Nanobody design against a POTRA domain-containing protein

The target is a POTRA domain-containing protein from Enterobacterales, possibly a single domain of it: TSFAYGANLRLKVEGLEGQLEKNVRVQLSNITTEEVAPDGRVRARVEKAIKEGLRPLGYYQPTVTFSYQENTPPTRPVLTAKVELG

The starting nanobody, numbered sequentially rather than by an antibody scheme, is: QVQLVESGGGSVQAGGSLRLSCAASGSTYRINIFGWFRQAPGKEREGVAALILLIDTPYYADSVKGRFTVSLDNAKNTVYLQMNSLKPEDTALYYCAANLRGGRLYFEPSKYDYWGQGTQVTVSA

Computed backbone of the complex, before any changes:
């Protein structure tokens, strides 16, 4: 059975504060439900959004690592993106 | 599709509080953004609050920041708008809306695919 990441997925971002976090959250808000596909492409899309949020503020080579916590409904599964600025 | 039903409206004196509810049904797993809008007589519908579900992030119009809080009860498929320190200027018909596509411009009514019928909030001086 494929695991679905749809609108019920919760995404957390760690390692950012202030304006960096704000810019990244704007880019993350652009992610559509169709881009959060069950085939695992959500990690690449999230990484792209994070990089797009950081680049205008002078950070070009951040490291993004992911961890995933499965949960029982009604608690949403959580994908965590940990960002280390390069 | 998605159906939205608002409740919790009413009359209060200035300084009072109300909590609006928006019960969602149907294909609710497709909802990416819940929006709260309001429209006073003779005015354009304006965005009040939005909740971006993927990142669990609320955004508020400047006129309500610090006074209004949006939240989600995922088990009940219900979004809430807690309205504190109400002012007569908050008097309006309040609408819940659902955006299935994501994106910014979350205070633009044209970006929302489904709408409730509204619940009236009246704040007397």
């Amino acid at each position: 059975t494929s695991f679905a990441y749809g609108a019920n997925l919760r995404l957390k971002v760690e390692g950012l504060e202030g304006q960096l976090e704000k810019n990244v959250r704007v880019q993350l808000s652009n992610i559509t439900t169709e881009e959060v596909a069950p085939d695992g492409r959500v990690r690449a899309r999230v990484e792209k959004a994070i990089k797009e949020g950081l680049r205008p503020l002078g950070y070009y080579q951040p490291t993004v690592t992911f961890s995933y916590q499965e949960n029982t409904p009604p608690t949403r599964p959580v994908l965590t993106a940990k960002v280390e600025l390069g | 599709q998605v159906q939205l039903v608002e409740s919790g409206g009413g009359s209060v004196q200035a300084g009072g509080s109300l909590r609006l509810s928006c019960a969602a049904s149907g294909s609710t797993y497709r909802i990416n953004i819940f929006g709260w809008f309001r429209q006073a007589p003779g005015k354009e519908r304006e965005g009040v609050a939005a909740l971006i579900l993927l990142i669990d992030t609320p955004y508020y119009a400047d006129s309500v920041k610090g006074r209004f809080t949006v939240s989600l009860d995922n088990a009940k498929n219900t979004v809430y708008l807690q309205m504190n320190s109400l002012k007569p200027e908050d008097t309006a018909l309040y609408y819940c809306a659902a955006n299935l596509r994501g994106g910014r411009l979350y205070f633009e009514p044209s970006k929302y695919d489904y709408w409730g019928q509204g619940t009236q909030v009246t704040v007397s001086a």

All structures and binding outcomes here come from prediction, and none has been measured.

Step 1 is T57G, in CDR2, and the result is a large predicted loss. In the starting design, T57 hydrogen bonds to R25 on a target helix. With glycine there, the nanobody cannot be placed reliably on the target. Losing the side chain and loosening the loop may both contribute. The starting design remains the current lead.

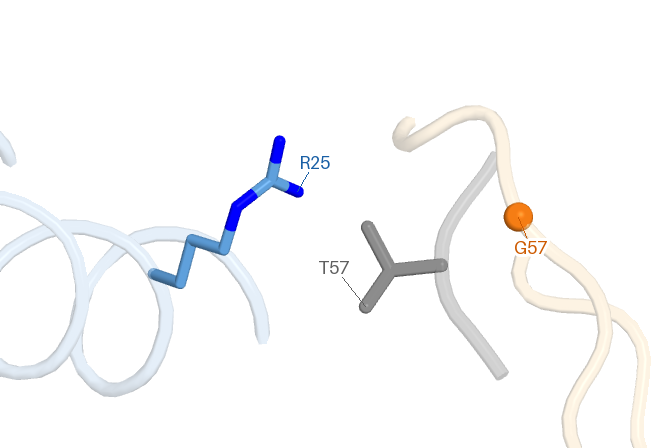
T57G near target R25, with the old side chain in gray, the new one in orange and target residues in blue. In every panel, a dashed line is a polar contact in that particular model; some don't hold up in repeat predictions, and the text doesn't count them.

Step 2 makes I55G, also in CDR2, and gives a far poorer predicted binder. I55 lies against target L11, L28 and S29, and its backbone hydrogen bonds to target R25. The glycine variant has no dependable pose, which suggests that this largely nonpolar patch needs a side chain to cover it. The edit is dropped.

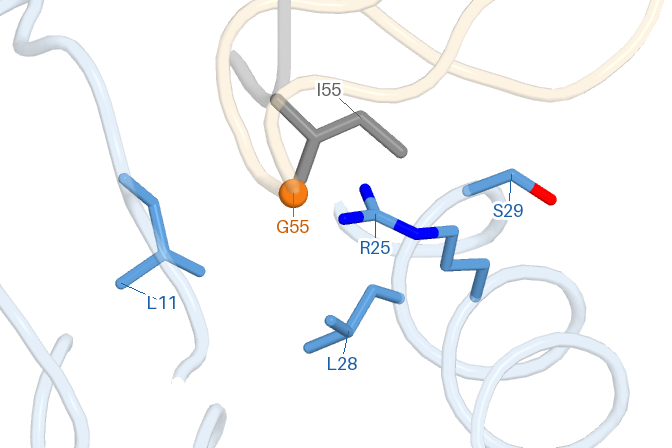
I55G with target L11, R25, L28 and S29.

Step 3, F34V in CDR1, produces a better predicted binder. F34 has no consistent contact with the target, whereas V34 touches target Y5 in a shifted pose. Binder C22 and A24 also engage Y5, and binder T28 hydrogen bonds to the backbone of target A4. In exchange, binder I55 gives up its contacts with target R25 and S29, and binder D56 loses its salt bridge to target R76. The smaller side chain probably opens room for the target's tyrosine to settle against the nanobody. This design becomes the current lead.

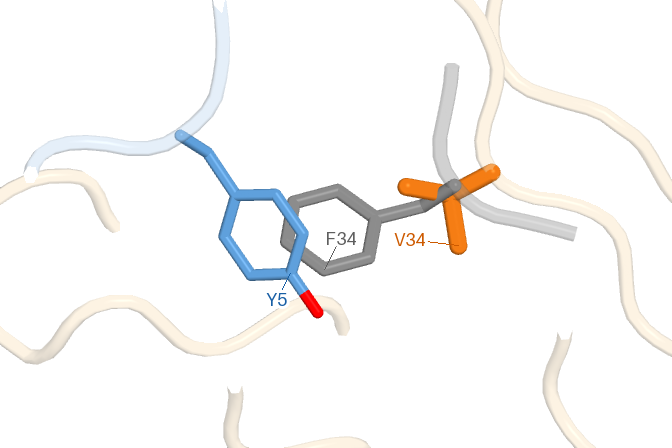
F34V with target Y5.

Step 4 tries L54D in CDR2, at a large predicted loss. In the current lead, L54 sits among target L11, I31 and V36 and shares a backbone hydrogen bond with L11. No reliable complex emerges with aspartate. A charge is likely costly among these aliphatic side chains, which offer nothing to replace the water it would shed. L54 stays.

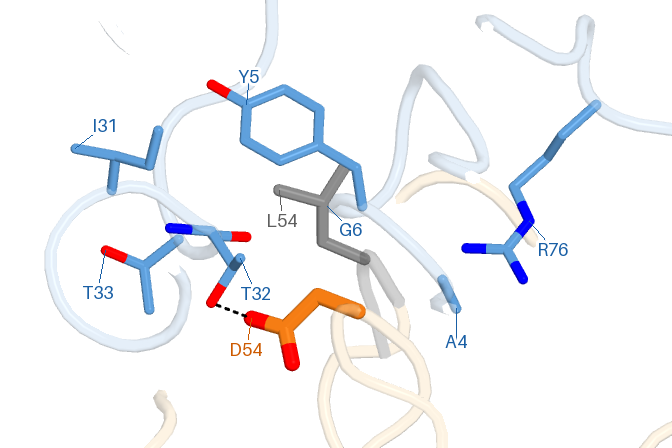
L54D with target residues including Y5, I31, T33 and R76.

Step 5 changes binder I31 to asparagine, and I31N is a poorer predicted binder. The isoleucine, in CDR1, rests against target Y5, while the asparagine only grazes target T33. Nearby, hydrogen bonds from binder T28 to target G6 and from binder N32 to target T33 disappear, although framework N74 gains contact with target R76. A nonpolar side chain seems the better neighbor for the tyrosine ring, and the isoleucine is retained.

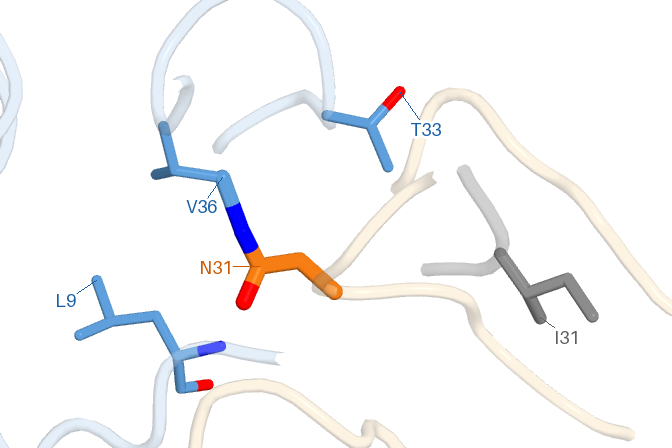
I31N with target L9, T33 and V36, the old binder laid onto the new pose.

Step 6 is T57H, a predicted gain. Histidine keeps the hydrogen bond that threonine makes to target R25 and also lies against the arginine. Binder Y59 picks up a hydrogen bond to R25 too, while binder R30 loses a backbone bond to target T33. The ring plausibly helps by offering a broad surface as well as a polar group, neither of which glycine has. The current lead now carries F34V and T57H.

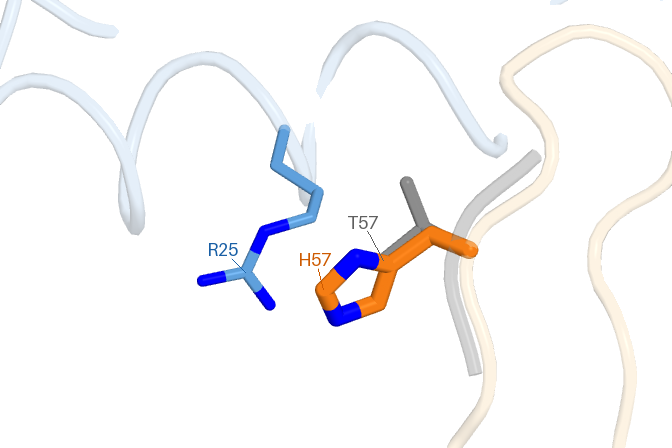
T57H with target R25.

Step 7, D56T in CDR2, brings a predicted loss. D56 lies alongside R10 on a target strand and forms a salt bridge with it. Threonine instead hydrogen bonds to target R76, and binder L54 loses contact with target L9. A neutral hydrogen bond appears to be a poor substitute for a negative charge near these arginines, so D56 is kept.

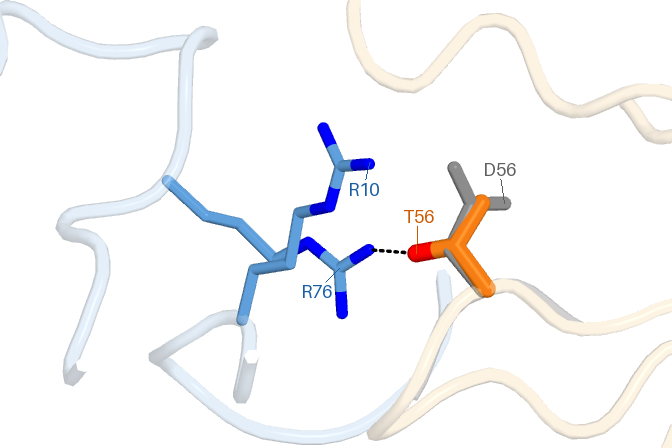
D56T with target R10 and R76.

Step 8 combines Y29N, I52S, I55T and Y106I, and the design is a far poorer predicted binder. In CDR1, N29 preserves the backbone hydrogen bond from Y29 to target T33. In CDR2, S52 loses the contact I52 has with target S29, and T55 reaches target L11 but no longer R25 or L28. In CDR3, I106 makes neither the hydrogen bond nor the close contact that Y106 has with target S29. Binder N32 also lets go of target T32 and T33. Weaker coverage of the helix around S29 is a likely cause, but no single edit can be blamed. None is kept.

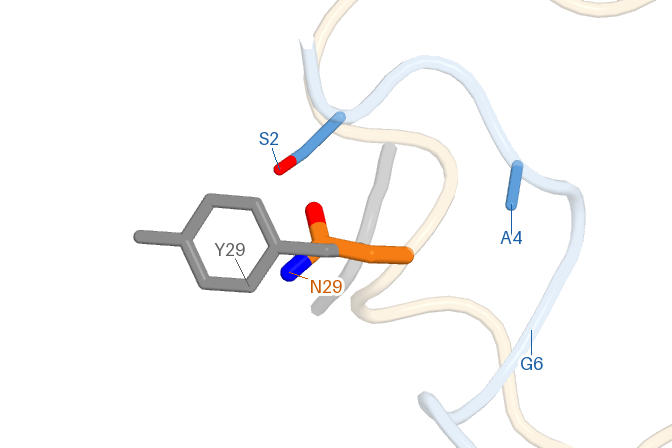
Y29N, one of this step's edits, with target S2, A4 and G6.

Step 9 makes Y29N alone, and predicted binding is essentially unchanged. The backbone hydrogen bond to target T33 gives way to glancing contacts with target A4, G6, A7 and T33. The tyrosine therefore seems dispensable here, and the loss in step 8 probably involves the other edits. The current lead keeps Y29.

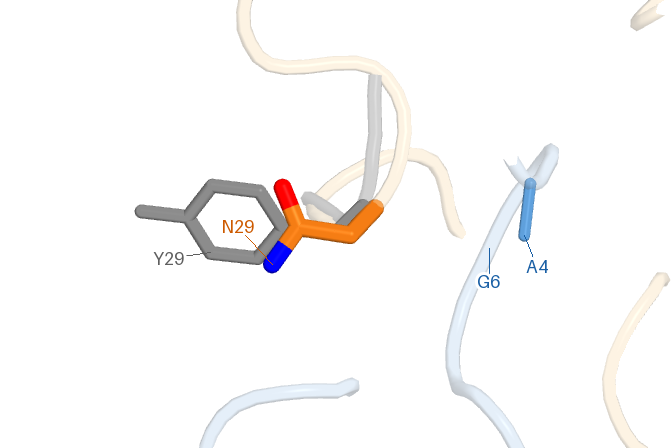
Y29N with target A4 and G6.

With G102T in CDR3, step 10 yields a poorer predicted binder. G102 only brushes target S29, while threonine makes fuller contact with target N30 and T32. However, the neighboring binder G103 loses its backbone hydrogen bonding to target S29, and binder L54 loses target L9. The branched side chain may push the loop out of the shape that this bonding needs. The glycine stays.

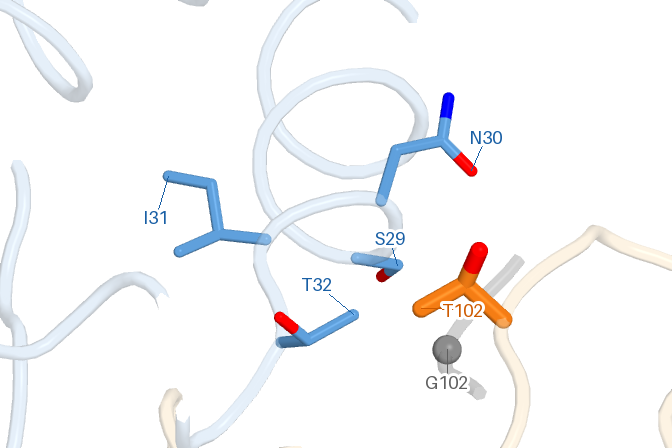
G102T with target S29, N30, I31 and T32.

Step 11 introduces T28Q, D56F, Y59Q and R104Y together, for a predicted loss. Binder Q28 keeps the backbone bond to target G6 and reaches target F3 in place of A4. F56 still lies against target R10 but cannot form the salt bridge. Q59 gives up the hydrogen bond from Y59 to target R25, and Y104 touches target V26 just as R104 does. The missing salt bridge would agree with step 7, though its share of the loss cannot be separated out. The whole set is discarded.

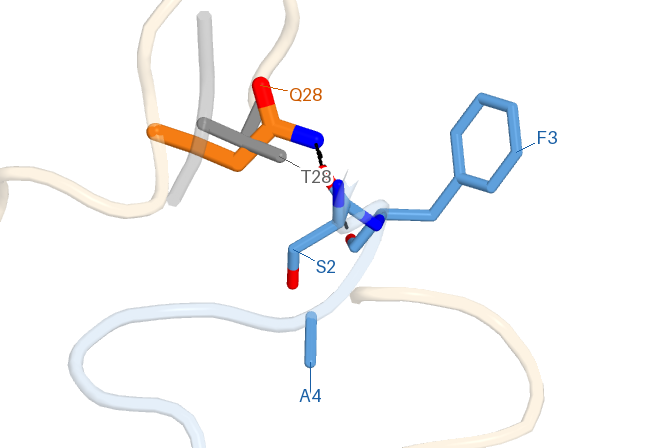
T28Q, one of this step's edits, with target S2, F3 and A4.

Step 12 is L54P, and the predicted loss is large. In the current lead, L54 nestles among target L9, L11, I31 and V36, with its backbone hydrogen bonded to L11. The proline variant finds no trustworthy pose. Proline has no backbone NH, restricts the loop and has less reach than leucine. Together with L54D, this suggests that the site needs both a sizable nonpolar side chain and a backbone free to pair with the target strand. L54 is retained.

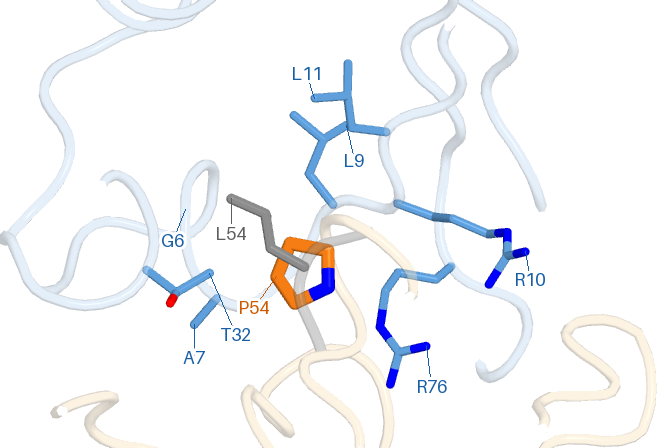
L54P with target residues including L9, R10 and L11.

Step 13 brings in T28Y, R30H, N32T and I55Q, and the combination is a better predicted binder. Binder Y28 has no lasting target contact, so the bonds from T28 to target A4 and G6 are gone. H30 trades the salt bridge between R30 and target E34 for a hydrogen bond to the backbone of target G6 and contact with T33 and E34. Binder T32 does what N32 does, touching target T32 and bonding to the backbone of target T33. Q55 leaves target L11 but stays against R25 and L28, adding hydrogen bonds to R25, including its backbone, and to S29.

Around these edits, binder Y29 comes against target Y5 and binder I31 gains backbone bonds to target Y5 and T33. Binder Y29 loses its bond to target T33, and binder H57 and Y59 lose theirs to target R25. The gain may come from a closer CDR1 fit, from glutamine's polar tip on the helix, or from both. All four edits enter the current lead, with no credit assignable to any one.

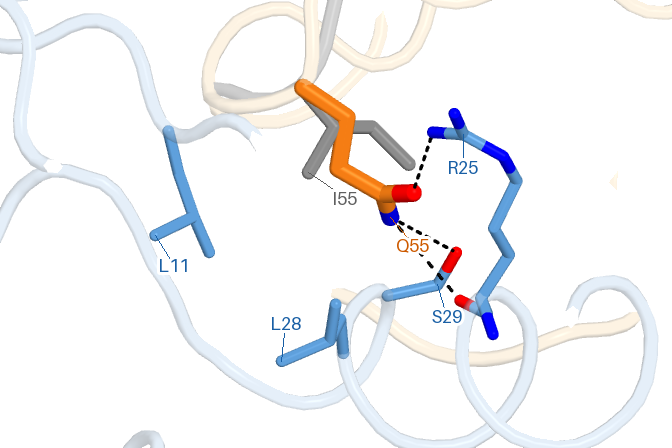
I55Q, one of this step's edits, with target L11, R25, L28 and S29.

Step 14, Y106F, gives a far poorer predicted binder. Y106 lies against target S29 and hydrogen bonds to it, whereas phenylalanine holds no steady contact. CDR1 changes as well: binder Y29 and I31 lose interactions with target Y5, and H30 loses its bond to target G6. New hydrogen bonds from binder H30, H57 and G103 do not compensate. Since only a hydroxyl is removed, that group likely anchors the ring at S29, which also fits the contact lost with Y106I in step 8. Y106 stays.

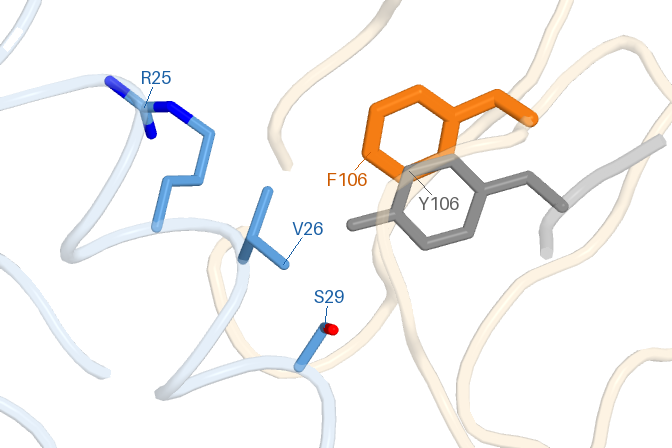
Y106F with target R25, V26 and S29.

Step 15 makes R101T in CDR3, with neither a clear predicted gain nor a loss. Both side chains merely skim target N30 and T32. Binder G103 gains a hydrogen bond to target S29 while binder Q55 loses one. Position 101 appears peripheral, and the current lead keeps its arginine.

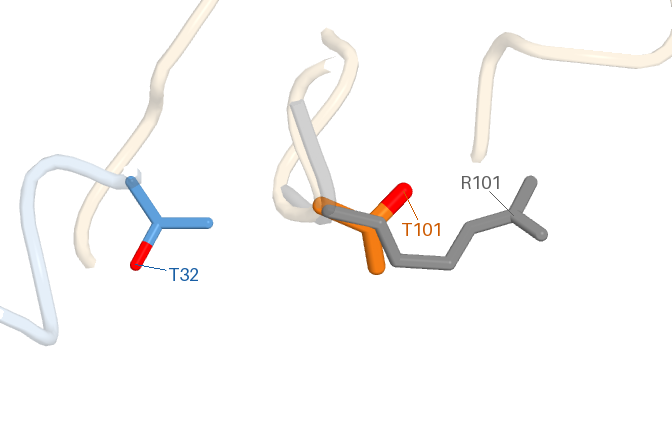
R101T with target T32.

Step 16 tries Q55F, and the outcome is a predicted loss. Phenylalanine contacts target L11 and L28 but gives up the glutamine's hydrogen bonds to target R25 and S29. Binder L53 and L54 lose target A7 and L9, respectively, although a few contacts form elsewhere. Nonpolar bulk alone thus seems less suitable than a side chain that can lie along the helix and also bond to it. Q55 is kept.

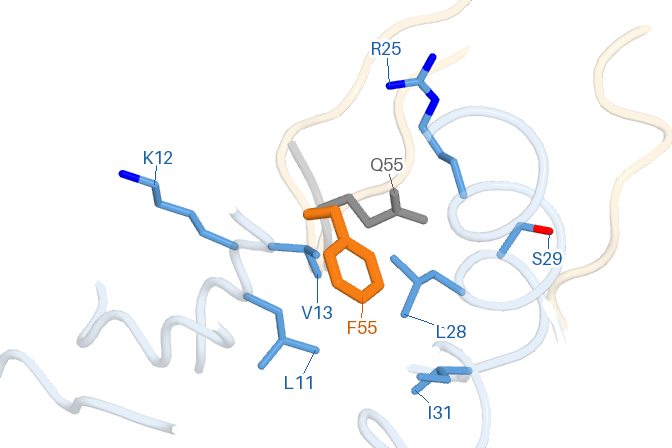
Q55F with target residues including L11, R25, L28 and S29.

Step 17 groups the binder edits I31T, T32S, Y59F and G103N, and the result is a far poorer predicted binder. Binder T31 keeps its interactions with target Y5 but loses the backbone bond to target T33. S32 also loses its bond to T33 and only grazes target I31 and T32. F59, like Y59, has little contact with target R25. N103 lacks the backbone bond that G103 makes to target S29, and binder Q55 loses its bond to S29 too. Weakened bonding at both T33 and S29 could explain the loss, but the edits are not separated. None is carried forward.

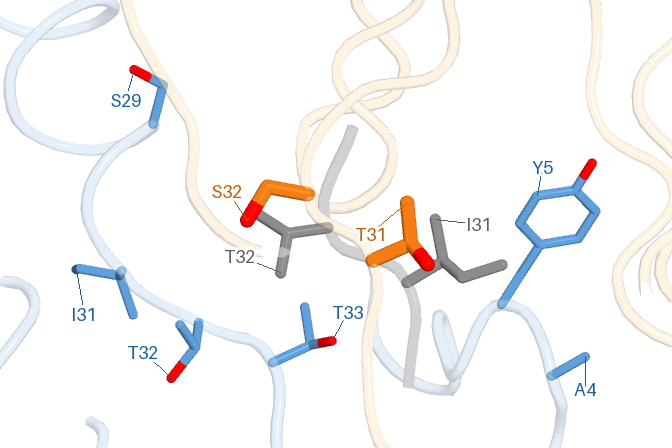
Binder I31T and T32S with target residues including Y5, I31, T32 and T33.

Step 18 is I52T, which leaves predicted binding about level. The contact between I52 and target S29 fades to a light touch, and binder H57 regains its hydrogen bond to target R25. These changes may offset each other, or position 52 may simply tolerate a smaller branched residue. The current lead is unchanged.

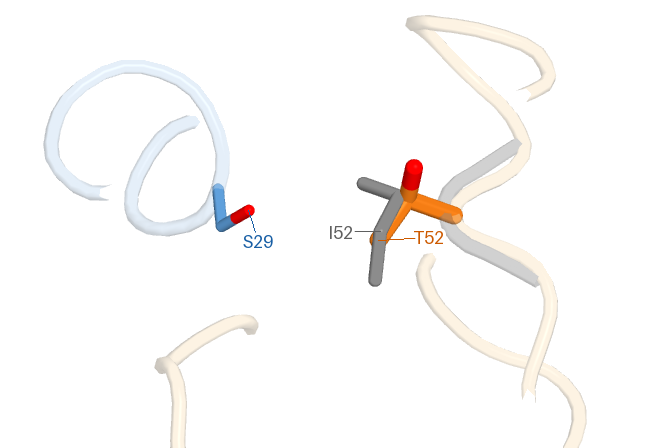
I52T with target S29.

The best design overall is the one from step 13, carrying T28Y, R30H, N32T, F34V, I55Q and T57H. It is a far better predicted binder than the starting design, and its interface is modelled with confidence.

Its sequence is: QVQLVESGGGSVQAGGSLRLSCAASGSYYHITIVGWFRQAPGKEREGVAALILLQDHPYYADSVKGRFTVSLDNAKNTVYLQMNSLKPEDTALYYCAANLRGGRLYFEPSKYDYWGQGTQVTVSA

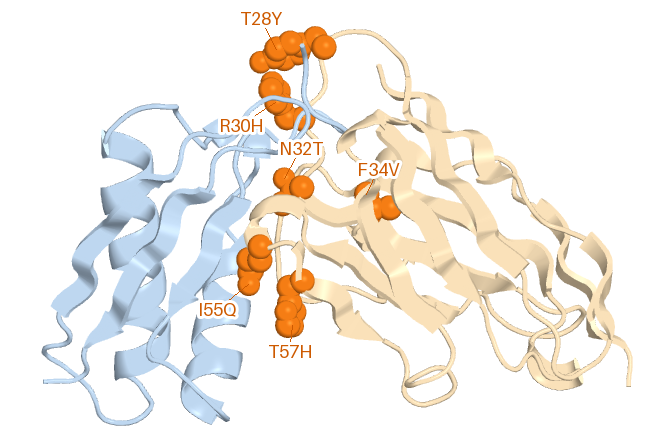
The whole final complex, with the target in pale blue, the binder in pale orange and side chains that differ from the start as orange spheres.

On this target, the predictions favor a binder that makes room for Y5, fills the nonpolar patch around L11 and hydrogen bonds to the helix at R25 and S29. For target Y5, they favor a small nonpolar residue at binder position 34 and isoleucine at 31, supported by framework A24, L72 and V79. For target L9, L11 and I31, they favor leucine at binder position 54, with its backbone paired to L11, and next to it aspartate at 56 for target R10. Along the helix, the preferred binder residues are glutamine at 55, histidine at 57 and tyrosine, with its hydroxyl, at 106. Glycines at 102 and 103 appear to help the CDR3 backbone reach target S29, while CDR1 holds hydrogen bonds to target Y5, G6 and T33.

The predictions disfavor glycine at binder positions 55 and 57, aspartate or proline at 54, asparagine at 31, removal of the charge at 56, phenylalanine at 55 or 106, and threonine at 102. Binder positions 29, 52 and 101 each accept the single substitution tried there with little predicted change.